# Changes to a minibinder against Marinospirillum DNA polymerase V

The target was DNA polymerase V from Marinospirillum.

Target sequence: MTIDQTFKAQQRQPRGYEESPVASGFPSPAAGYEGAVLSLDQHLVPRPSATYFCRVAGDAMTAAGIHDGDLLVVDASLTPTHDQVVVAILFGEFVVRRLQVQGHKRWLVAESVQQSPPPMDVSRHETDSLFWGVVTWVLHRP

Starting binder sequence: MIEDLSLEELAEELRAEPGFARFFELMLKQLERGRKGDIVFVLPANMPPKQMRRLIRLAERFQRKFAKERQ

Computed backbone of the complex, before any changes:
Amino acid sequence: MTIDQTFKAQQRQPRGYEESPVASGFPSPAAGYEGAVLSLDQHLVPRPSATYFCRVAGDAMTAAGIHDGDLLVVDASLTPTHDQVVVAILFGEFVVRRLQVQGHKRWLVAESVQQSPPPMDVSRHETDSLFWGVVTWVLHRP
Amino acid sequence: MIEDLSLEELAEELRAEPGFARFFELMLKQLERGRKGDIVFVLPANMPPKQMRRLIRLAERFQRKFAKERQ
């Protein structure tokens, strides 16, 4: 049993489930309560036009708490940065990897609890053709 | 009826869906090479739920039919 999987999923949940009543133009507790009805889709998908739902296959990222059958929330508007989990395109395939950046070098790293393929040096790849998006949430059905 | 569509007709339906066509072409490359990758499907989050369900059914049918025709 890996300890980090539960913490990563919980830490990825949005914060600030309540919205300001001022956004509705009626600053009152009742208006804020009614106009800010908590919706997980608003918290999980803040940019719907740039967001995708991706179904995971296989076990490439199980050490990061991502398992076969999980649903990923992937934001294509974000520029990937060091240590983020990303969906990328390698050799015509969708892969889920951790991005590691050191100086001018960058790698896509699988994180399986079993055996991972070697890190892939992607320093010379074009960012817009390599990355599909940044994984912001992992939804796991028990 | 989706169940009655040929592989080519399913491909036409999937290619016609805005925001899905690029994923479909990549999925097709994976299937042609006999590889699965780490992602089964990709769906735009701003798609209406009924359209999402239809697209999932089309993609699943395409994958199953593609696999049968390669055997």

All structures and binding outcomes described here were computed rather than measured.

## Candidate 1: Asn38 and Ile42

The binder received asparagine in place of Asp38 and isoleucine in place of Val42, and predicted affinity was lower. Asn38 kept its loop's backbone hydrogen bonds but traded a salt bridge with target Arg97 for a hydrogen bond. Ile42 packed against the same residues as valine, although the binder shifted. The lost charge was a plausible cause.

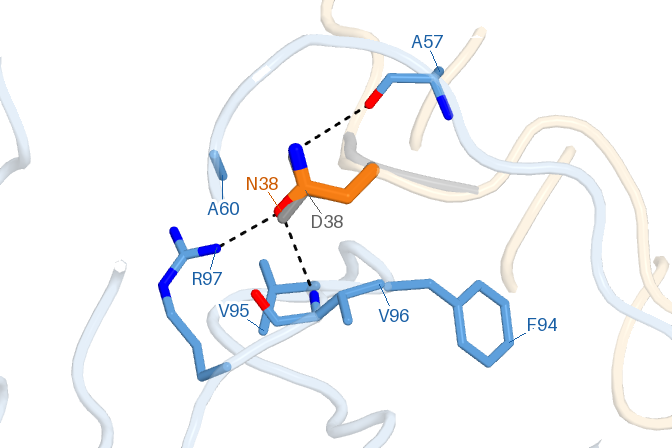
Asparagine (orange) in place of Asp38 (gray), with target Ala57, Val96 and Arg97 in blue. Dashes in these pictures mark polar contacts in a single prediction; the text goes by what most predictions agree on, which may be fewer bonds.

## Candidate 2: Pro40 and Phe43

Proline in place of Val40 and phenylalanine in place of Leu43 were predicted to diminish binding greatly. The original strand residues made backbone hydrogen bonds to target Arg55 and Phe53, respectively. This candidate could not be placed reliably, perhaps because proline lacks the amide hydrogen used in strand pairing.

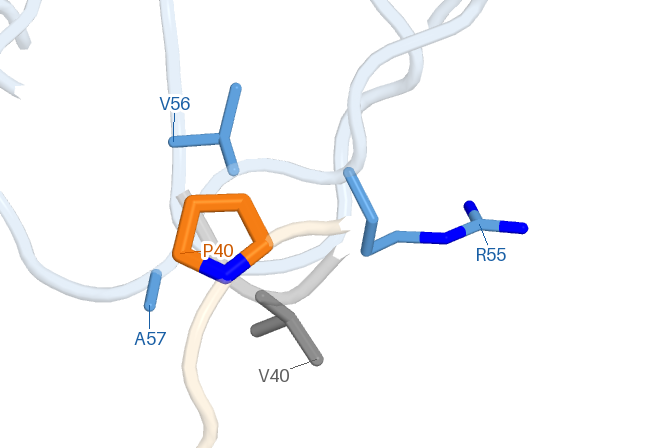
Proline in place of Val40, overlaid on the earlier pose beside target Arg55, Val56 and Ala57.

## Candidate 3: Leu19 and Arg39

With leucine in place of Gly19 and arginine in place of Ile39, both in binder loops, predicted affinity was far lower. Gly19 had only grazed target Tyr52, whereas Ile39 had rested against Cys54, Phe94 and Val96. No dependable arrangement emerged, possibly because that nonpolar patch could not accommodate a charge.

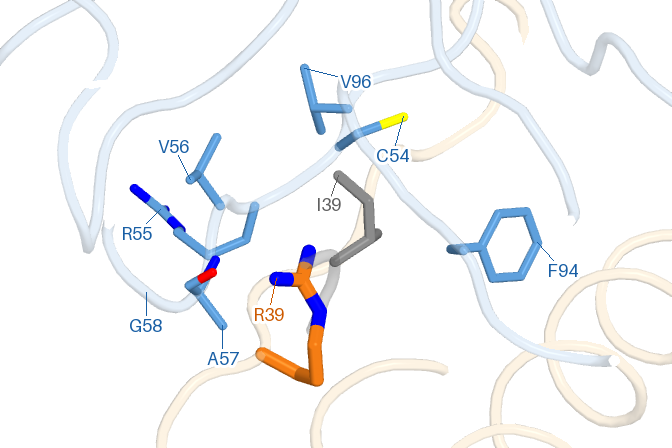
Arginine in place of Ile39, superimposed on the earlier pose near target Cys54, Phe94 and Val96.

## Candidate 4: Arg19 and Ile43

Arginine in place of Gly19 and isoleucine in place of Leu43 lowered predicted affinity. The original residues lay beside target Tyr52 and Phe53, but the candidate's placement was too uncertain for contacts to explain the result.

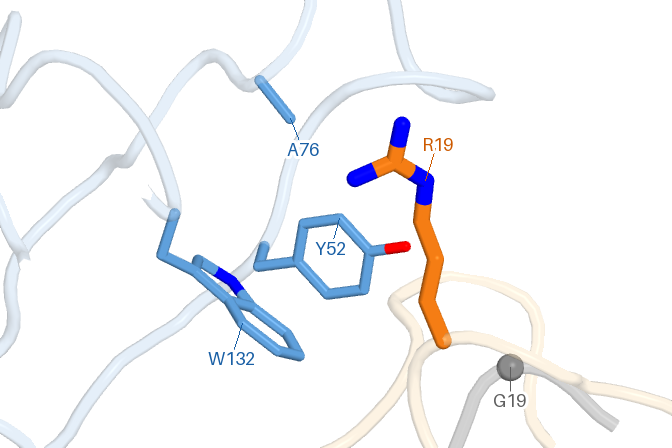
Arginine in place of Gly19, laid over the earlier pose with target Tyr52, Ala76 and Trp132.

## Candidate 5: Ile26 and Trp41

Isoleucine in place of Leu26 and tryptophan in place of Phe41 were predicted to boost binding. On the binder's strand, the larger ring retained target Arg55 and Leu71 and also reached Phe53 and Cys54. In the second helix, Ile26 kept target Ile89 and Phe94 but lost Gly92. Broader aromatic packing may have helped, though neither change was tested alone. Both were carried forward.

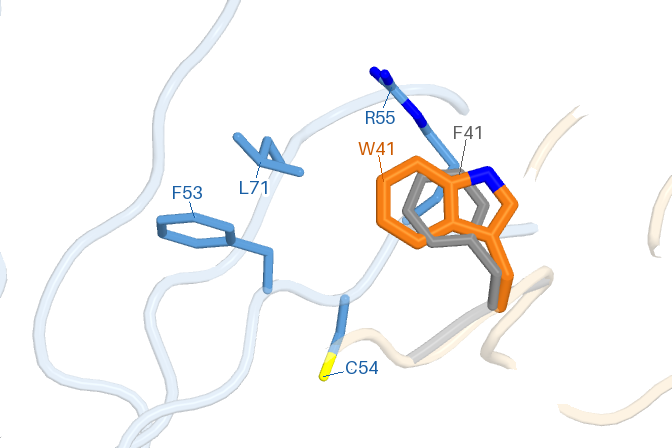
Tryptophan in place of Phe41, with target Phe53, Cys54, Arg55 and Leu71.

## Candidate 6: Tyr40 and Arg45

Tyrosine in place of Val40 and arginine in place of Ala45 gave lower predicted affinity than the best design so far. Tyr40 added packing against target Val56 and a hydrogen bond to Asp68, while Arg45 merely preserved alanine's contacts with target Thr51 and Phe53. These contacts did not explain the decline, though arginine may have been too bulky for its loop position.

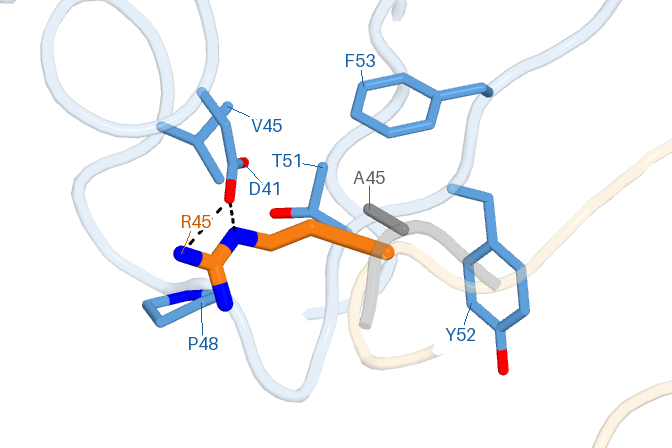
Arginine in place of Ala45, near target Val45, Pro48, Thr51 and Phe53.

## Candidate 7: Glu43 and Glu46

With glutamate in place of both Leu43 and Asn46, predicted affinity fell sharply. Leu43 had paired with the backbone of target Phe53, and Asn46, in the following loop, had touched target Pro48. The new complex was poorly defined; stripping water from two carboxylates near nonpolar residues may have been costly.

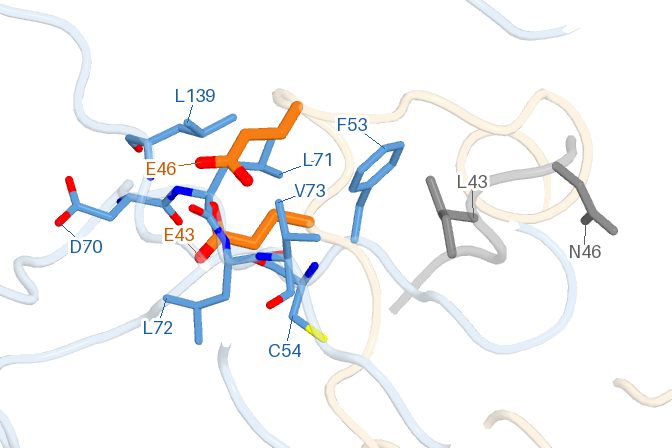
Glutamate in place of Leu43 and Asn46, overlaid on the earlier pose with target Phe53, Asp70 and Leu71.

## Candidate 8: Glu33 and Asn35

Glutamate in place of Arg33 and asparagine in place of Arg35 were predicted to diminish binding. Arg33, in the second helix, had hydrogen-bonded to the backbone of target Phe91, and Arg35, in the next loop, had formed a salt bridge with target Glu93. Both interactions vanished, as did packing between binder Ile26 and target Ile89. Glu33 also sat near Glu93, suggesting repulsion.

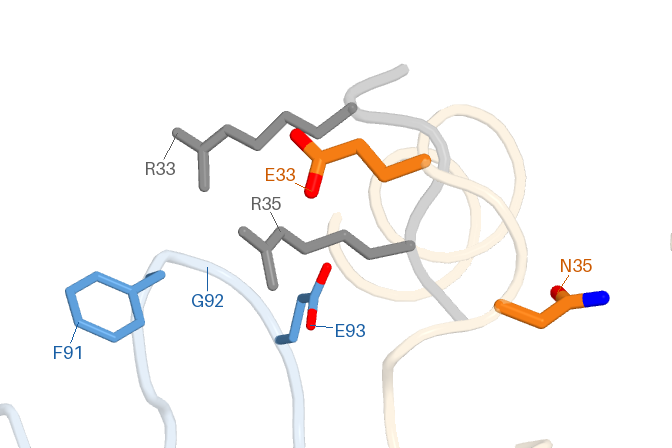
Glutamate in place of Arg33 and asparagine in place of Arg35, beside target Phe91 and Glu93.

## Candidate 9: Trp38 and Tyr39

Tryptophan in place of Asp38 and tyrosine in place of Ile39 made predicted affinity much lower. The original pair had supplied the salt bridge to target Arg97 and packing around Val96. No convincing binding mode remained, suggesting that two large rings did not fit this closely engaged loop.

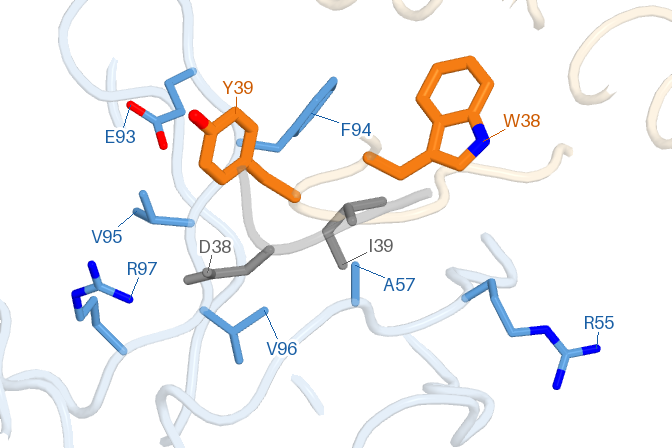
Tryptophan in place of Asp38 and tyrosine in place of Ile39, overlaid on the earlier pose near target Phe94, Val96 and Arg97.

## Candidate 10: Lys30 and His33

The second helix received lysine in place of Gln30 and histidine in place of Arg33, and predicted affinity dropped steeply. Hydrogen bonds to the target backbone at Phe94 and Phe91 disappeared. Binder Arg22 and Ile26 also lost their packing against target Trp132 and Ile89, so those bonds may have held the helix in position.

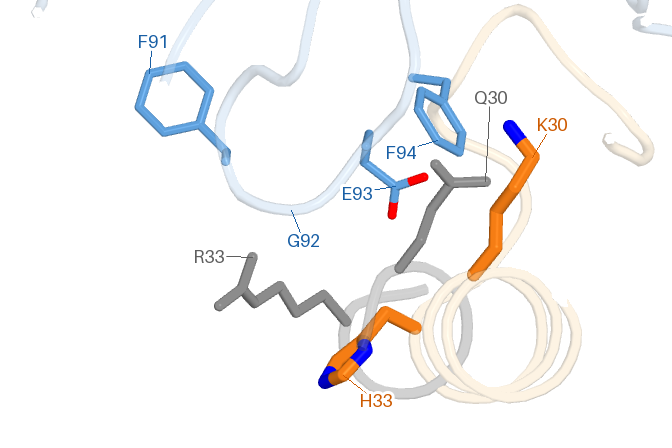
Lysine in place of Gln30 and histidine in place of Arg33, with target Phe91, Glu93 and Phe94.

## Candidate 11: Val26 and Ser38

Valine in place of Ile26 and serine in place of Asp38 were predicted to diminish binding severely. Val26 still reached target Phe94 but not Ile89. Ser38 preserved the backbone pairing but lost target Val96 and the salt bridge to Arg97. Either shortened side chain could have been responsible.

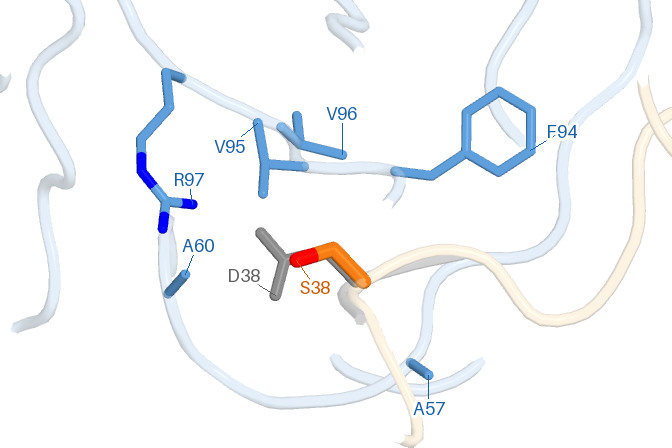
Serine in place of Asp38, beside target Val95, Val96 and Arg97.

## Candidate 12: Tyr40 and Ala42

With tyrosine in place of Val40 and alanine in place of Val42, predicted affinity was higher. Tyr40 gained packing against target Val56 and Asp68 and hydrogen-bonded to the latter. Ala42 largely gave up valine's contacts with target Tyr52, Cys54, Phe94 and Trp132, and binder Trp41 lost Cys54. Tyrosine's reach and hydroxyl may have outweighed these losses, but candidate 6 showed that the accompanying change mattered. Both changes were kept.

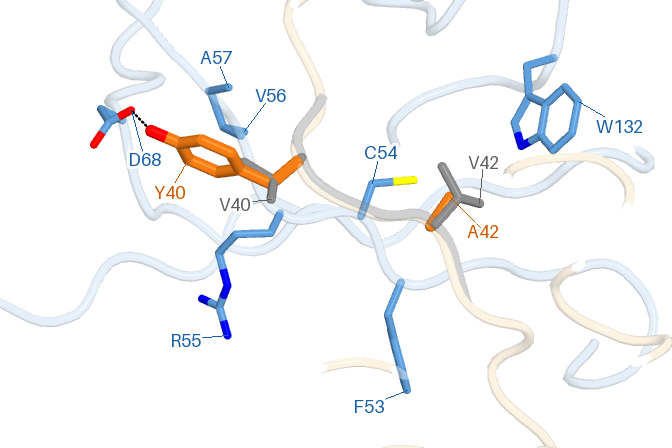
Tyrosine in place of Val40 and alanine in place of Val42, with target Cys54, Val56, Asp68 and Trp132.

## Candidate 13: Val43 and Gln52

Valine in place of Leu43 and glutamine in place of Met52 were predicted to boost binding. Val43 retained the backbone bond to target Phe53 and now packed against it too, while binder Trp41 and position 52, in the third helix, ceased to do so. Valine's shape and preference for strands may have contributed, but its effect was not isolated. This became the best design so far.

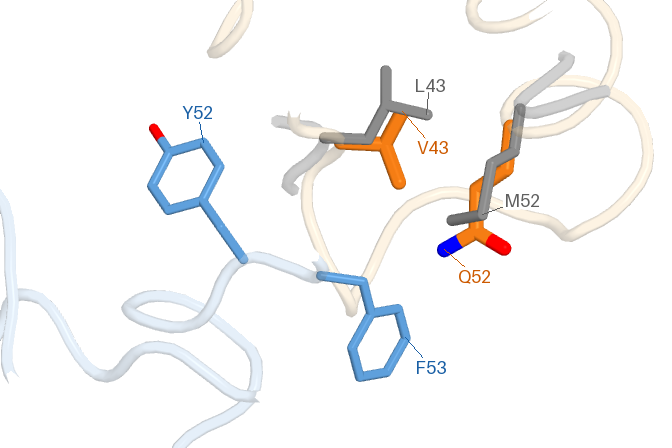
Valine in place of Leu43 and glutamine in place of Met52, near target Tyr52 and Phe53.

## Candidate 14: Arg29 and Glu51

Arginine in place of Lys29 and glutamate in place of Gln51 left predicted affinity about the same. Of these two helical residues, only Lys29 had brushed the target, at Gly92. Neither replacement made a lasting contact, and neither was kept.

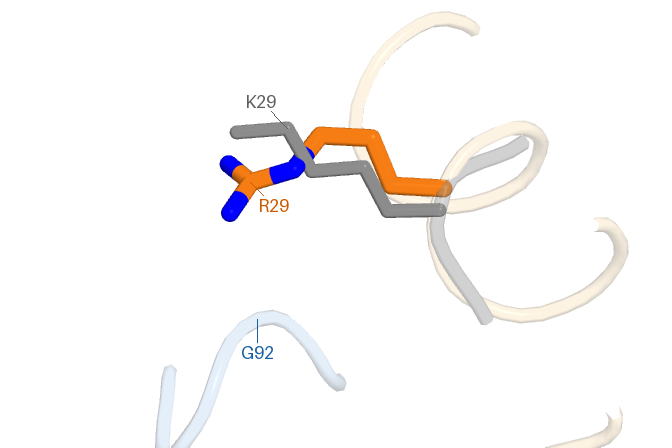
Arginine in place of Lys29, with target Gly92.

## Candidate 15: Tyr22 and Met43

Tyrosine in place of Arg22 and methionine in place of Val43 gave far lower predicted affinity. In the second helix, position 22 switched its packing from target Trp132 to Ile89. Met43 kept the backbone bond to target Phe53 but no longer packed against it. Losing either aromatic partner could have mattered.

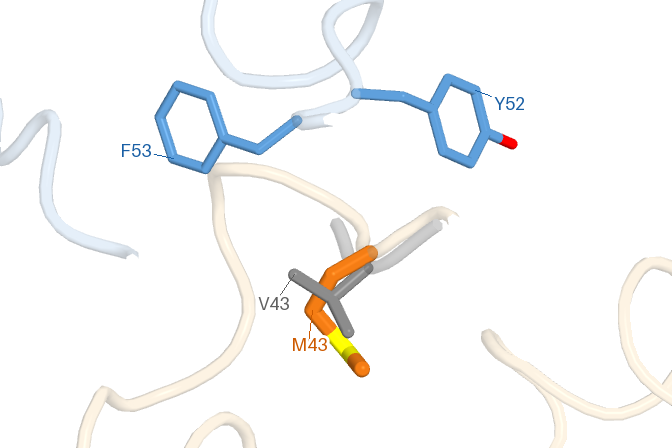
Methionine in place of Val43, beside target Tyr52 and Phe53.

## Candidate 16: Ala12 and Arg29

With alanine in place of Glu12 and arginine in place of Lys29, predicted binding was essentially unchanged. Position 12, in the first helix, had no persistent target contact in either form, and position 29 lost only its marginal one. The changes were not adopted.

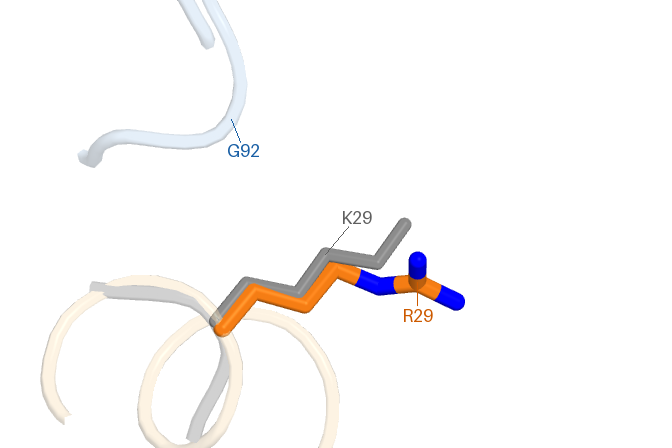
Arginine in place of Lys29, shown with target Gly92.

## Candidate 17: Trp33 and Ser45

Tryptophan in place of Arg33 and serine in place of Ala45 were predicted to diminish binding. Ser45 added hydrogen bonds to the target backbone at Pro48 and Thr51, but Trp33 lost arginine's bond to target Phe91 and found no stable substitute. That loss may have outweighed the gains.

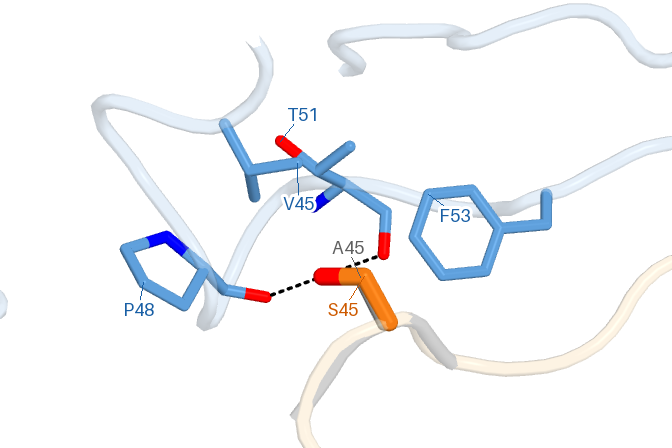
Serine in place of Ala45, with target Pro48, Thr51 and Phe53.

## Candidate 18: Glu36 and Met45

Glutamate in place of Lys36 and methionine in place of Ala45 lowered predicted affinity. Loop position 36 lost only a faint contact with target Gly58, while Met45 gained target Val45 and binder Trp41 regained target Phe53. The contacts offered no clear explanation.

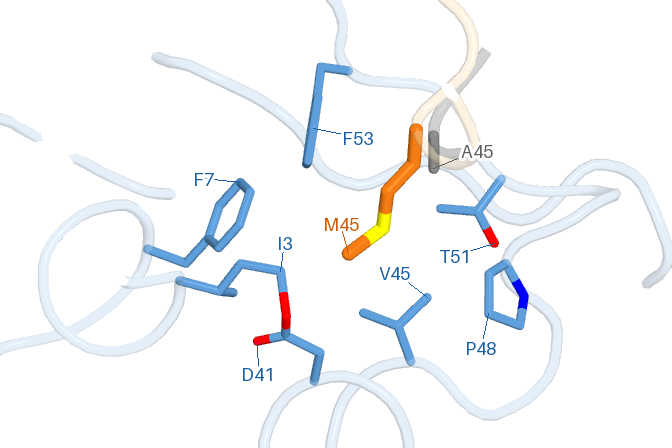
Methionine in place of Ala45, near target Val45, Thr51 and Phe53.

## The resulting design and the target's preferences

Candidate 13 was the best overall, with far higher predicted affinity than the starting binder. It carried Ile26, Tyr40, Trp41, Ala42, Val43 and Gln52.

Final sequence: MIEDLSLEELAEELRAEPGFARFFEIMLKQLERGRKGDIYWAVPANMPPKQQRRLIRLAERFQRKFAKERQ

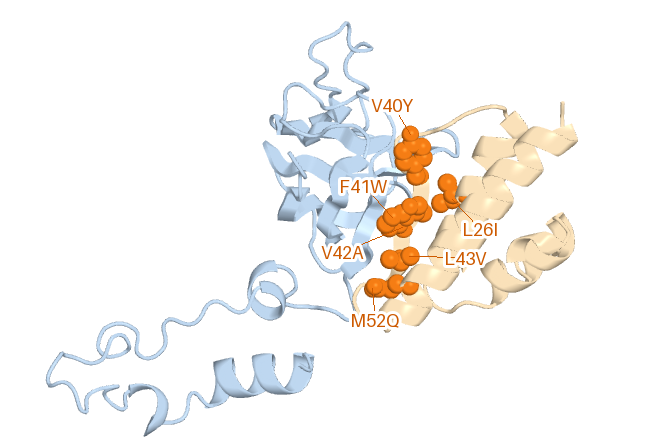
The final complex, with the target pale blue, the binder pale orange and the changed side chains as orange spheres.

Because changes came in pairs, preferences at single positions remained inferences. The predictions favored a binder strand and flanking loops that paired with the target backbone at Thr51, Phe53, Arg55 and Ala57. Along this segment, they favored an acidic Asp38 facing target Arg97, a nonpolar Ile39, aromatic residues at 40 and 41 reaching target Asp68 and Leu71, a compact valine at 43, and alanine at 42 and 45. In and just beyond the second helix, they favored Arg22 against target Trp132, Ile26 against target Ile89 and Phe94, the hydrogen-bond donors Gln30 and Arg33, and a positive Arg35 opposite target Glu93.

The predictions argued against proline in the strand, loss of the charge at binder position 38, charged or bulky residues at 39, long side chains at 45, and acidic groups near target Glu93 or Phe53.